The starting design is a helical minibinder of 86 residues that rests against kistomin, a snake venom metalloproteinase from Calloselasma rhodostoma, using its third and fourth helices and its C-terminal tail. All structures and binding effects described here are computed, not measured, and may be mistaken.

Target sequence: QQQESPQAKVYLVIVADKSMVDKHNGNIKKIEEQGHQMVNTMNECYRPMGIIIIMAGIECWTTNDFFEVKSSAKETLYSFAKWRVEDLSKRKPHNDAQFLTNKDFDGNTVGLAFVGGICNEKYCAGVVQDHTKVPLLMAITMGHEIGHNLGMEHDEANCKCKACVMAPEVNNNPTKKFSDCSRNYYQKFLKDRKPECLFKKP

Starting binder sequence: MSEELFERFYELVRESPERMLDELIEAIREEEDIEEGLKNLMVEDAREEKEKVRRMGSEEERREAGEKFAKDKRDFFELKKGLKEY

Structure prediction before any mutation:
């Protein structure tokens, strides 16, 4: 019938800033536990897409941030992408990085990422605010930003999925799956951009 | 920022990476769809690159650094079209 596609692999590094470390009173083990839990939950959503999230690392900034973390999500994402290339990329193999912060972004924004940025040397990145104590919602939030990096746009009304991962706004009762719209965006991204880093070890 | 403008940057960098960076800075300042804070970060980034290029010993290294920087900014503007807040 359909030819089986090779499994795409996202080698993820989560970077938690000083505000995350302060939130946990220096107990980085709690952040590491959150990161592993988020990856496990994200994989429940991603596996049916033929995508596996592999934890390549968790980095916590225990002393100082490497750049100024601002309330503007766009400025923070730009700074994170720059720092990632100048520092992280030289010492940890990965093909996606997600910045996790306790900073309250302006407006109602809880995350931001470059759409289709995966496999780009600099822009395979997103930023995520630790905006809720509900573990499922945090996993969905980071999964949403990784979805953007994989070429997925937001769901629209005709996607016939209430509160799927790529819903345009946070939903307190999320569905742990991607819509058919997300699947179509991802397949188009694979065809158009041929993101080969998903099929190689970094 | 238009693809034609980046084609000019790629031509100019062969003659003067520093001049290309000056023109890129001006183009960033004129961009209508970027907020002031982000423009400032991008301008600062380009100024840092100009300083690095000025200190390089060979013209080949200077040209390669400039070309890489221009390519990175072309990629940024292409991907910025898809930025979506959650």
């Amino acid at each position: 019938q359909q030819q089986e596609s090779p499994q795409a692999k996202v080698y993820l590094v989560i970077v938690a800033d000083k505000s995350m470390v302060d939130k946990h009173n220096g107990n980085i083990k709690k952040i590491e536990e959150q990161g592993h839990q988020m990856v496990n939950t994200m994989n429940e959503c991603y596996r049916p897409m033929g995508i596996i999230i592999i934890m390549a690392g968790i980095e916590c900034w225990t002393t100082n941030d490497f750049f100024e973390v601002k309330s503007s999500a766009k400025e923070t994402l730009y700074s994170f992408a720059k720092w990632r290339v100048e520092d992280l990329s030289k010492r940890k193999p990965h093909n996606d990085a997600q910045f996790l912060t306790n900073k309250d972004f302006d407006g109602n924004t809880v995350g931001l990422a470059f759409v289709g940025g995966i496999c780009n040397e600099k822009y395979c990145a997103g930023v995520v605010q630790d905006h809720t104590k509900v573990p499922l919602l945090m996993a969905i939030t980071m999964g949403h930003e990784i979805g953007h990096n994989l070429g997925m746009e937001h769901d629209e009304a005709n996607c016939k999925c209430k509160a799927c991962v790529m819903a345009p706004e946070v939903n307190n009762n999320p569905t742990k799956k991607f819509s058919d719209c997300s699947r179509n965006y991802y397949q188009k991204f694979l065809k158009d951009r041929k993101p080969e880093c998903l099929f190689k070890k970094p | 920022m238009s693809e034609e403008l980046f084609e000019r940057f790629y031509e100019l960098v062969r003659e003067s990476p520093e001049r290309m960076l000056d023109e890129l800075i001006e183009a960033i300042r004129e961009e209508e769809d970027i907020e002031e804070g982000l423009k400032n970060l991008m301008v600062e980034d380009a100024r840092e690159e100009k300083e690095k290029v000025r200190r390089m010993g060979s013209e080949e290294e200077r040209r390669e650094a400039g070309e890489k920087f221009a390519k990175d900014k072309r990629d940024f503007f292409e991907l910025k079209k898809g930025l979506k807040e959650y």

On binder helix 3, Leu38, Leu41, Met42 and Asp45 gather around target Tyr78. Helix 4 lays Phe76 and Leu79 against target Phe114 and Tyr123, while its polar residues meet the target loop from Asn120 to Tyr123. The binder's tail ends in Tyr86, whose backbone hydrogen-bonds to a target strand at Val110 and Gly111. This design is the first baseline, and a mutant replaces the baseline only if it is a better predicted binder.

## Mutant 1: p.Lys68Arg

The edit p.Lys68Arg, in helix 4, leaves predicted binding essentially unchanged. The lysine forms a salt bridge with target Glu121, whereas the arginine, though also positive, finds no lasting partner. Losing the bridge at no clear cost suggests that it contributes little. The baseline keeps Lys68.

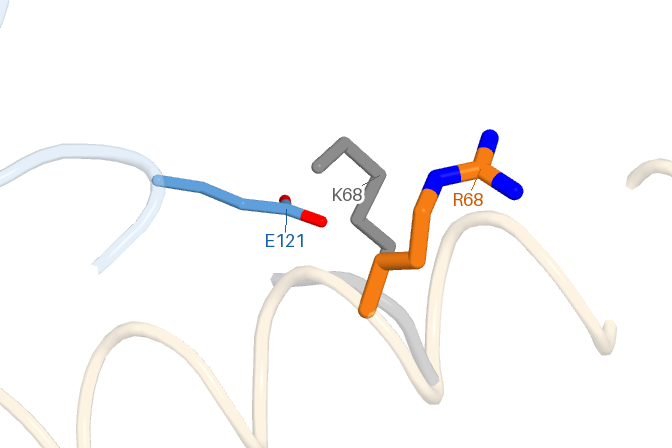
The binder edit p.Lys68Arg beside target Glu121, with the old side chain in gray, the new one in orange and the target in blue. Throughout, dashed lines are the polar contacts of just the one model drawn; the discussion ignores those that don't recur across predictions.

## Mutant 2: p.Met42Leu

With p.Met42Leu, in helix 3, predicted affinity stays about the same. Both the flexible methionine and the branched leucine lie against target Tyr78, so either hydrophobic shape seems adequate beside this ring. The edit is not carried forward.

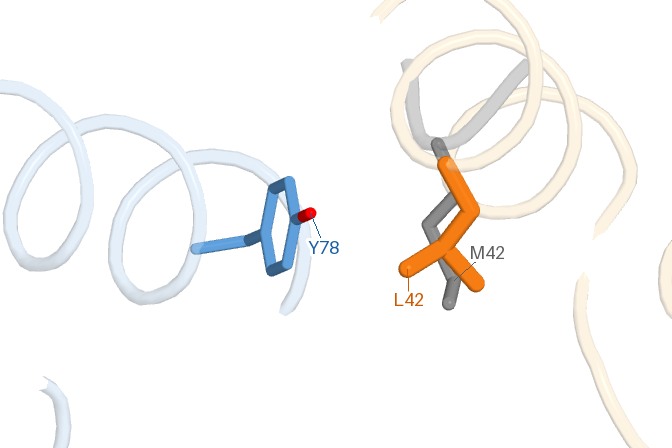
The binder edit p.Met42Leu, shown with target Tyr78.

## Mutant 3: p.Lys73Met

The predicted effect of p.Lys73Met, in helix 4, is positive. The lysine hydrogen-bonds to target Tyr78 but also holds its positive charge near target Lys122. The neutral methionine gives up that bond and only grazes target Tyr78 and Tyr123. With so little new packing, relief of charge repulsion is a likely source of the gain.

Nearby charge pairs also rearrange: binder Lys52 gains a salt bridge to target Glu86, and binder Asp45 loses its bridge to target Lys82. This mutant becomes the baseline.

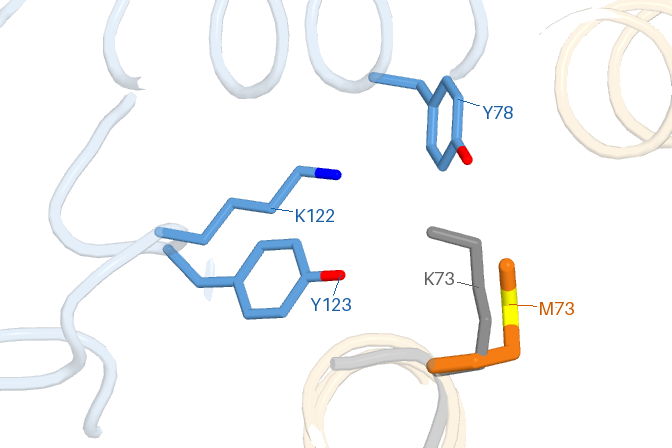
The binder edit p.Lys73Met among target Tyr78, Lys122 and Tyr123.

## Mutant 4: p.Leu79Trp

The helix 4 edit p.Leu79Trp gives a far poorer predicted binder. Leucine sits against target Phe114 and Tyr123. Tryptophan keeps those partners, spreads onto target Gly116, Gly117 and Asn120, and hydrogen-bonds to the backbone of target Val115.

These local additions do not explain the decline, but changes farther away may. Binder Lys80 now approaches the like-charged target Lys74, binder Leu38 and Asp45 lose packing with target Glu75 and Tyr78, respectively, and binder Lys52 loses its salt bridge, although Asp45 regains one. The bulky indole plausibly disturbs how both helices sit, so touching more of the target need not mean fitting it better. Leu79 stays.

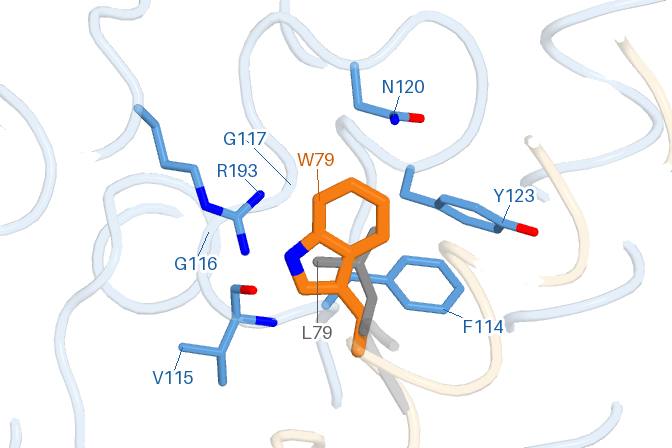
The binder edit p.Leu79Trp with target Phe114, Val115, Gly116, Gly117, Asn120, Tyr123 and Arg193.

## Mutant 5: p.Asp45Leu

With p.Asp45Leu, in helix 3, the modelled interaction gets much weaker. Although it lies near the negative target Glu86, the aspartate hydrogen-bonds to target Tyr78 and forms a salt bridge with target Lys122. Leucine can do neither, and instead rests against target Val85, Lys122 and Tyr123.

The binder shifts as well: its Leu38 and Leu41 leave target Glu75, and its Met42 leaves target Tyr78. The aspartate's polar bonds probably help hold helix 3 in place, a role that outweighs any repulsion nearby. The baseline retains Asp45.

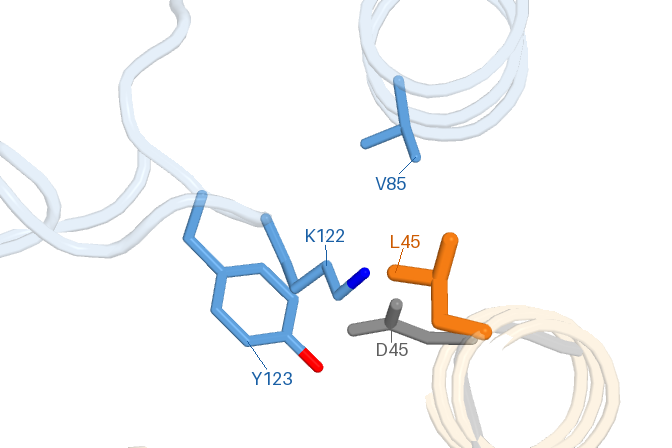
The binder edit p.Asp45Leu near target Val85, Lys122 and Tyr123, with the old binder superimposed on the new pose.

## Mutant 6: p.Lys68Arg

Repeated on the baseline carrying Met73, p.Lys68Arg has a neutral predicted effect. The lysine's salt bridge to target Glu121 again disappears, and the arginine makes no stable contact in its place. This supports the reading that the bridge is dispensable. The edit is set aside.

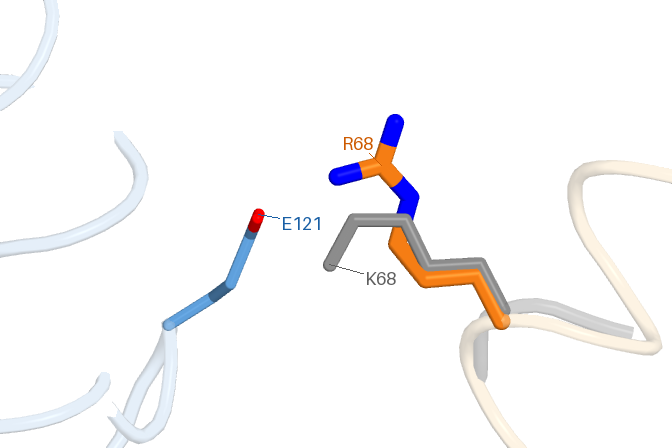
The binder edit p.Lys68Arg, drawn with target Glu121.

## Mutant 7: p.Met42Leu

Predicted binding is also about the same when p.Met42Leu is made alongside Met73. Leucine takes over the old side chain's contact with target Tyr78. Binder Leu41 slips off that ring and binder Lys52 loses its bridge to target Glu86, while binder Lys84 regains contact with target His154. The Lys52 bridge therefore seems unlikely to account for the gain in mutant 3. Met42 remains.

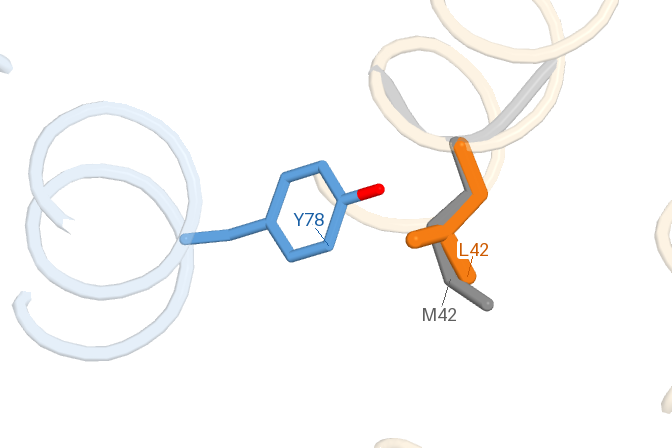
The binder edit p.Met42Leu next to target Tyr78.

## Mutant 8: p.Asp72His

Predicted affinity is slightly higher with p.Asp72His, in helix 4. The aspartate lies against target Lys122 and has a backbone hydrogen bond with target Tyr123. Histidine preserves both, and also touches and hydrogen-bonds to target Glu121. A ring that can donate a hydrogen bond may suit this acidic neighbor a little better than a carboxylate does. His72 joins the baseline.

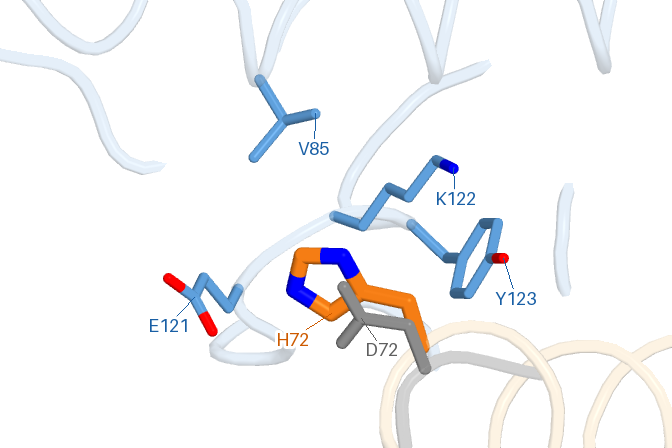
The binder edit p.Asp72His with target Val85, Glu121, Lys122 and Tyr123.

## Mutant 9: p.Lys80Tyr

The edit p.Lys80Tyr, late in helix 4, makes the modelled interaction slightly stronger. The lysine has no persistent contact with the target, but tyrosine leans on target Lys74 and hydrogen-bonds to it. An aromatic ring can cover a lysine's hydrocarbon stem, and a hydroxyl can accept a bond from its amino group, which may explain the small gain. Tyr80 is carried forward with Met73 and His72.

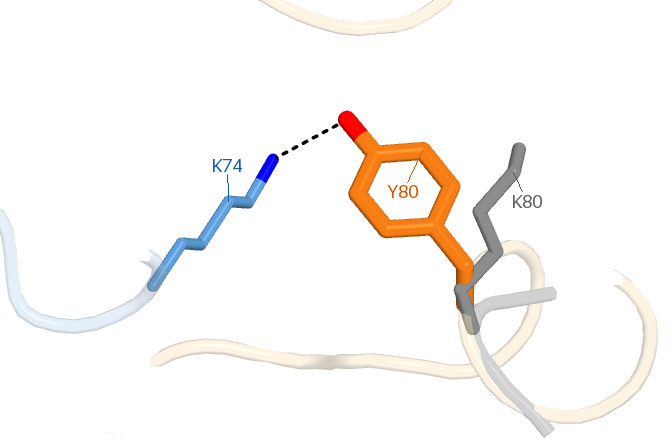
The binder edit p.Lys80Tyr beside target Lys74.

## Mutant 10: p.His72Asp

The reversion p.His72Asp leaves predicted binding roughly unchanged. Aspartate loses the histidine's hydrogen bond to target Glu121 but keeps the contact with target Lys122 and the backbone bond with target Tyr123. Read together with mutant 8, this suggests that histidine's advantage is marginal and may depend on the rest of the design. The baseline keeps His72.

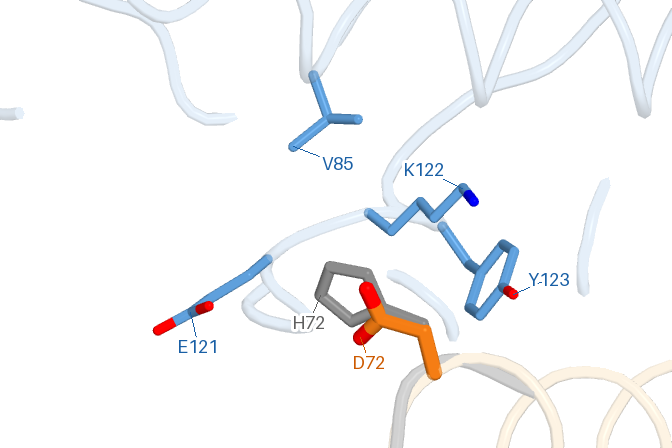
The binder edit p.His72Asp among target Val85, Glu121, Lys122 and Tyr123.

## Mutant 11: p.Met42Leu

With His72 and Tyr80 in the binder, p.Met42Leu once more makes no appreciable difference to predicted affinity. Either side chain meets target Tyr78, and a salt bridge that appears between binder Glu78 and target Arg193 brings no evident benefit. Methionine and leucine look interchangeable here on every baseline tried, and Met42 stays.

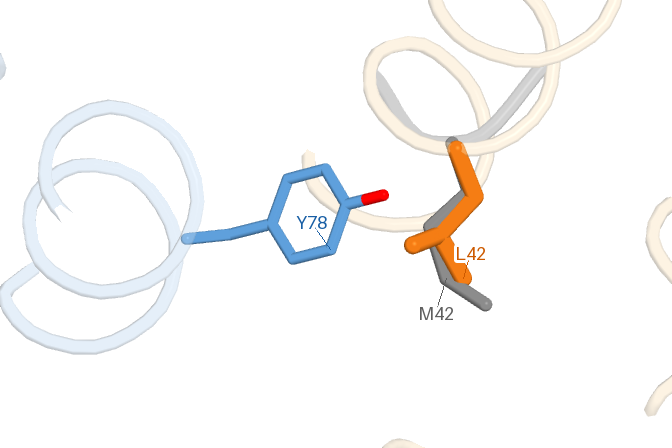
The binder edit p.Met42Leu and target Tyr78.

## Mutant 12: p.Tyr86Asn

At the binder's C terminus, p.Tyr86Asn yields neither a better nor a poorer predicted binder. The tyrosine nestles among target Val110, Gly111, Thr141, His144 and the loop from Pro168 to Val170. The smaller asparagine retains packing only with target Gly111 and His144, but adds a hydrogen bond to target Glu145.

Backbone pairing with target Val110 and Gly111 survives. That pairing may matter more than the side chain, or the new polar bond may offset the lost packing, and this mutant cannot tell the two apart. Tyr86 is retained.

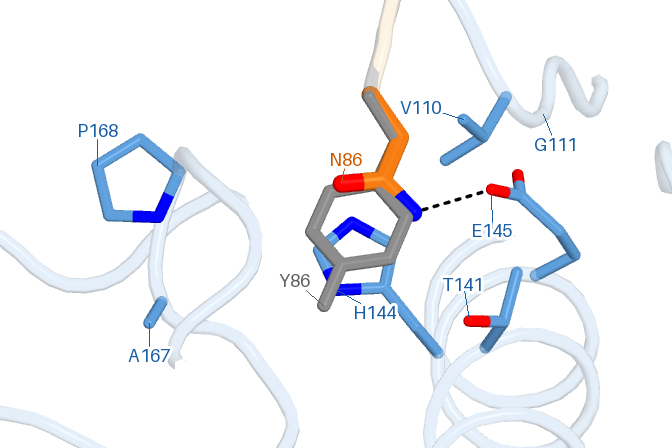
The binder edit p.Tyr86Asn with target Val110, Gly111, Thr141, His144, Glu145, Ala167 and Pro168.

## Mutant 13: p.Gly82Met

The predicted effect of p.Gly82Met, at the end of helix 4, is negligible. Glycine only brushes target Val115, whereas methionine settles against both Val115 and target Glu153. The contacts alone do not show why this added packing brings no gain. The baseline keeps Gly82.

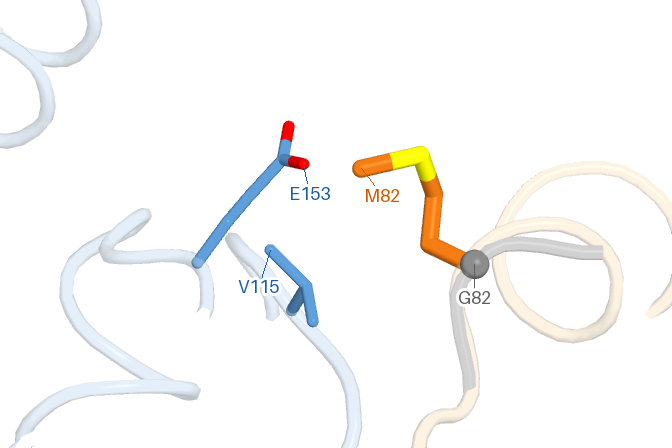
The binder edit p.Gly82Met near target Val115 and Glu153.

## Mutant 14: p.Phe76Met

The modelled interaction holds about steady with p.Phe76Met, in helix 4. Like phenylalanine, methionine fits against target Tyr78, Phe114 and Tyr123, suggesting that this aromatic cluster accepts a sizeable hydrophobic partner with or without a ring. Elsewhere, binder Lys68 loses its salt bridge and binder Tyr80 its hydrogen bond, at no clear cost. The edit is not adopted.

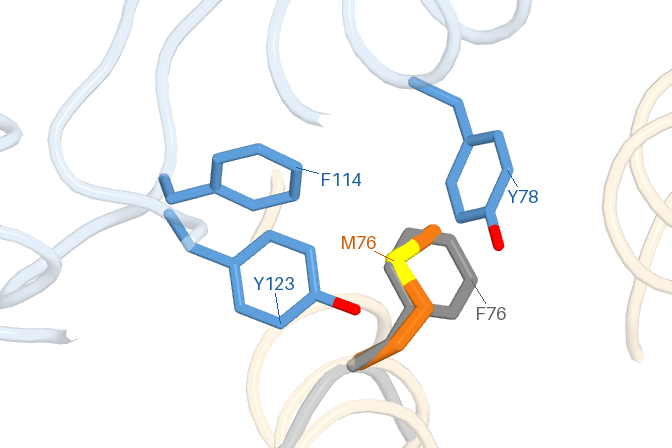
The binder edit p.Phe76Met among target Tyr78, Phe114 and Tyr123.

## The final design

The best design is mutant 9, which carries p.Asp72His + p.Lys73Met + p.Lys80Tyr. It is a far better predicted binder than the starting design, and its interface is modelled with confidence.

Final binder sequence: MSEELFERFYELVRESPERMLDELIEAIREEEDIEEGLKNLMVEDAREEKEKVRRMGSEEERREAGEKFAKHMRDFFELYKGLKEY

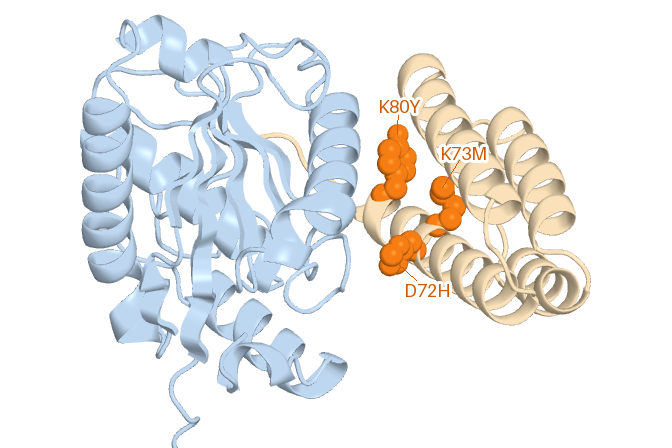
The whole final complex, with the target in pale blue, the binder in pale orange and the side chains that differ from the start as orange spheres.

The predictions favor a binder that covers target Tyr78, Phe114 and Tyr123 with hydrophobic side chains, here at binder positions 38, 41, 42, 76 and 79. Methionine or leucine serves at 42, and phenylalanine or methionine at 76. The tail pairs its backbone with target Val110 and Gly111 whether it ends in tyrosine or asparagine.

Around this core, the predictions favor aspartate at binder position 45 to bond with target Tyr78 and Lys122, and an uncharged residue such as methionine at 73. Smaller predicted gains come from binder Tyr80 facing target Lys74 and, less certainly, binder His72 facing target Glu121. The binder features to avoid are a lysine at 73 close to target Lys122, a side chain as bulky as tryptophan at 79, and a hydrophobic replacement for the polar anchor at 45.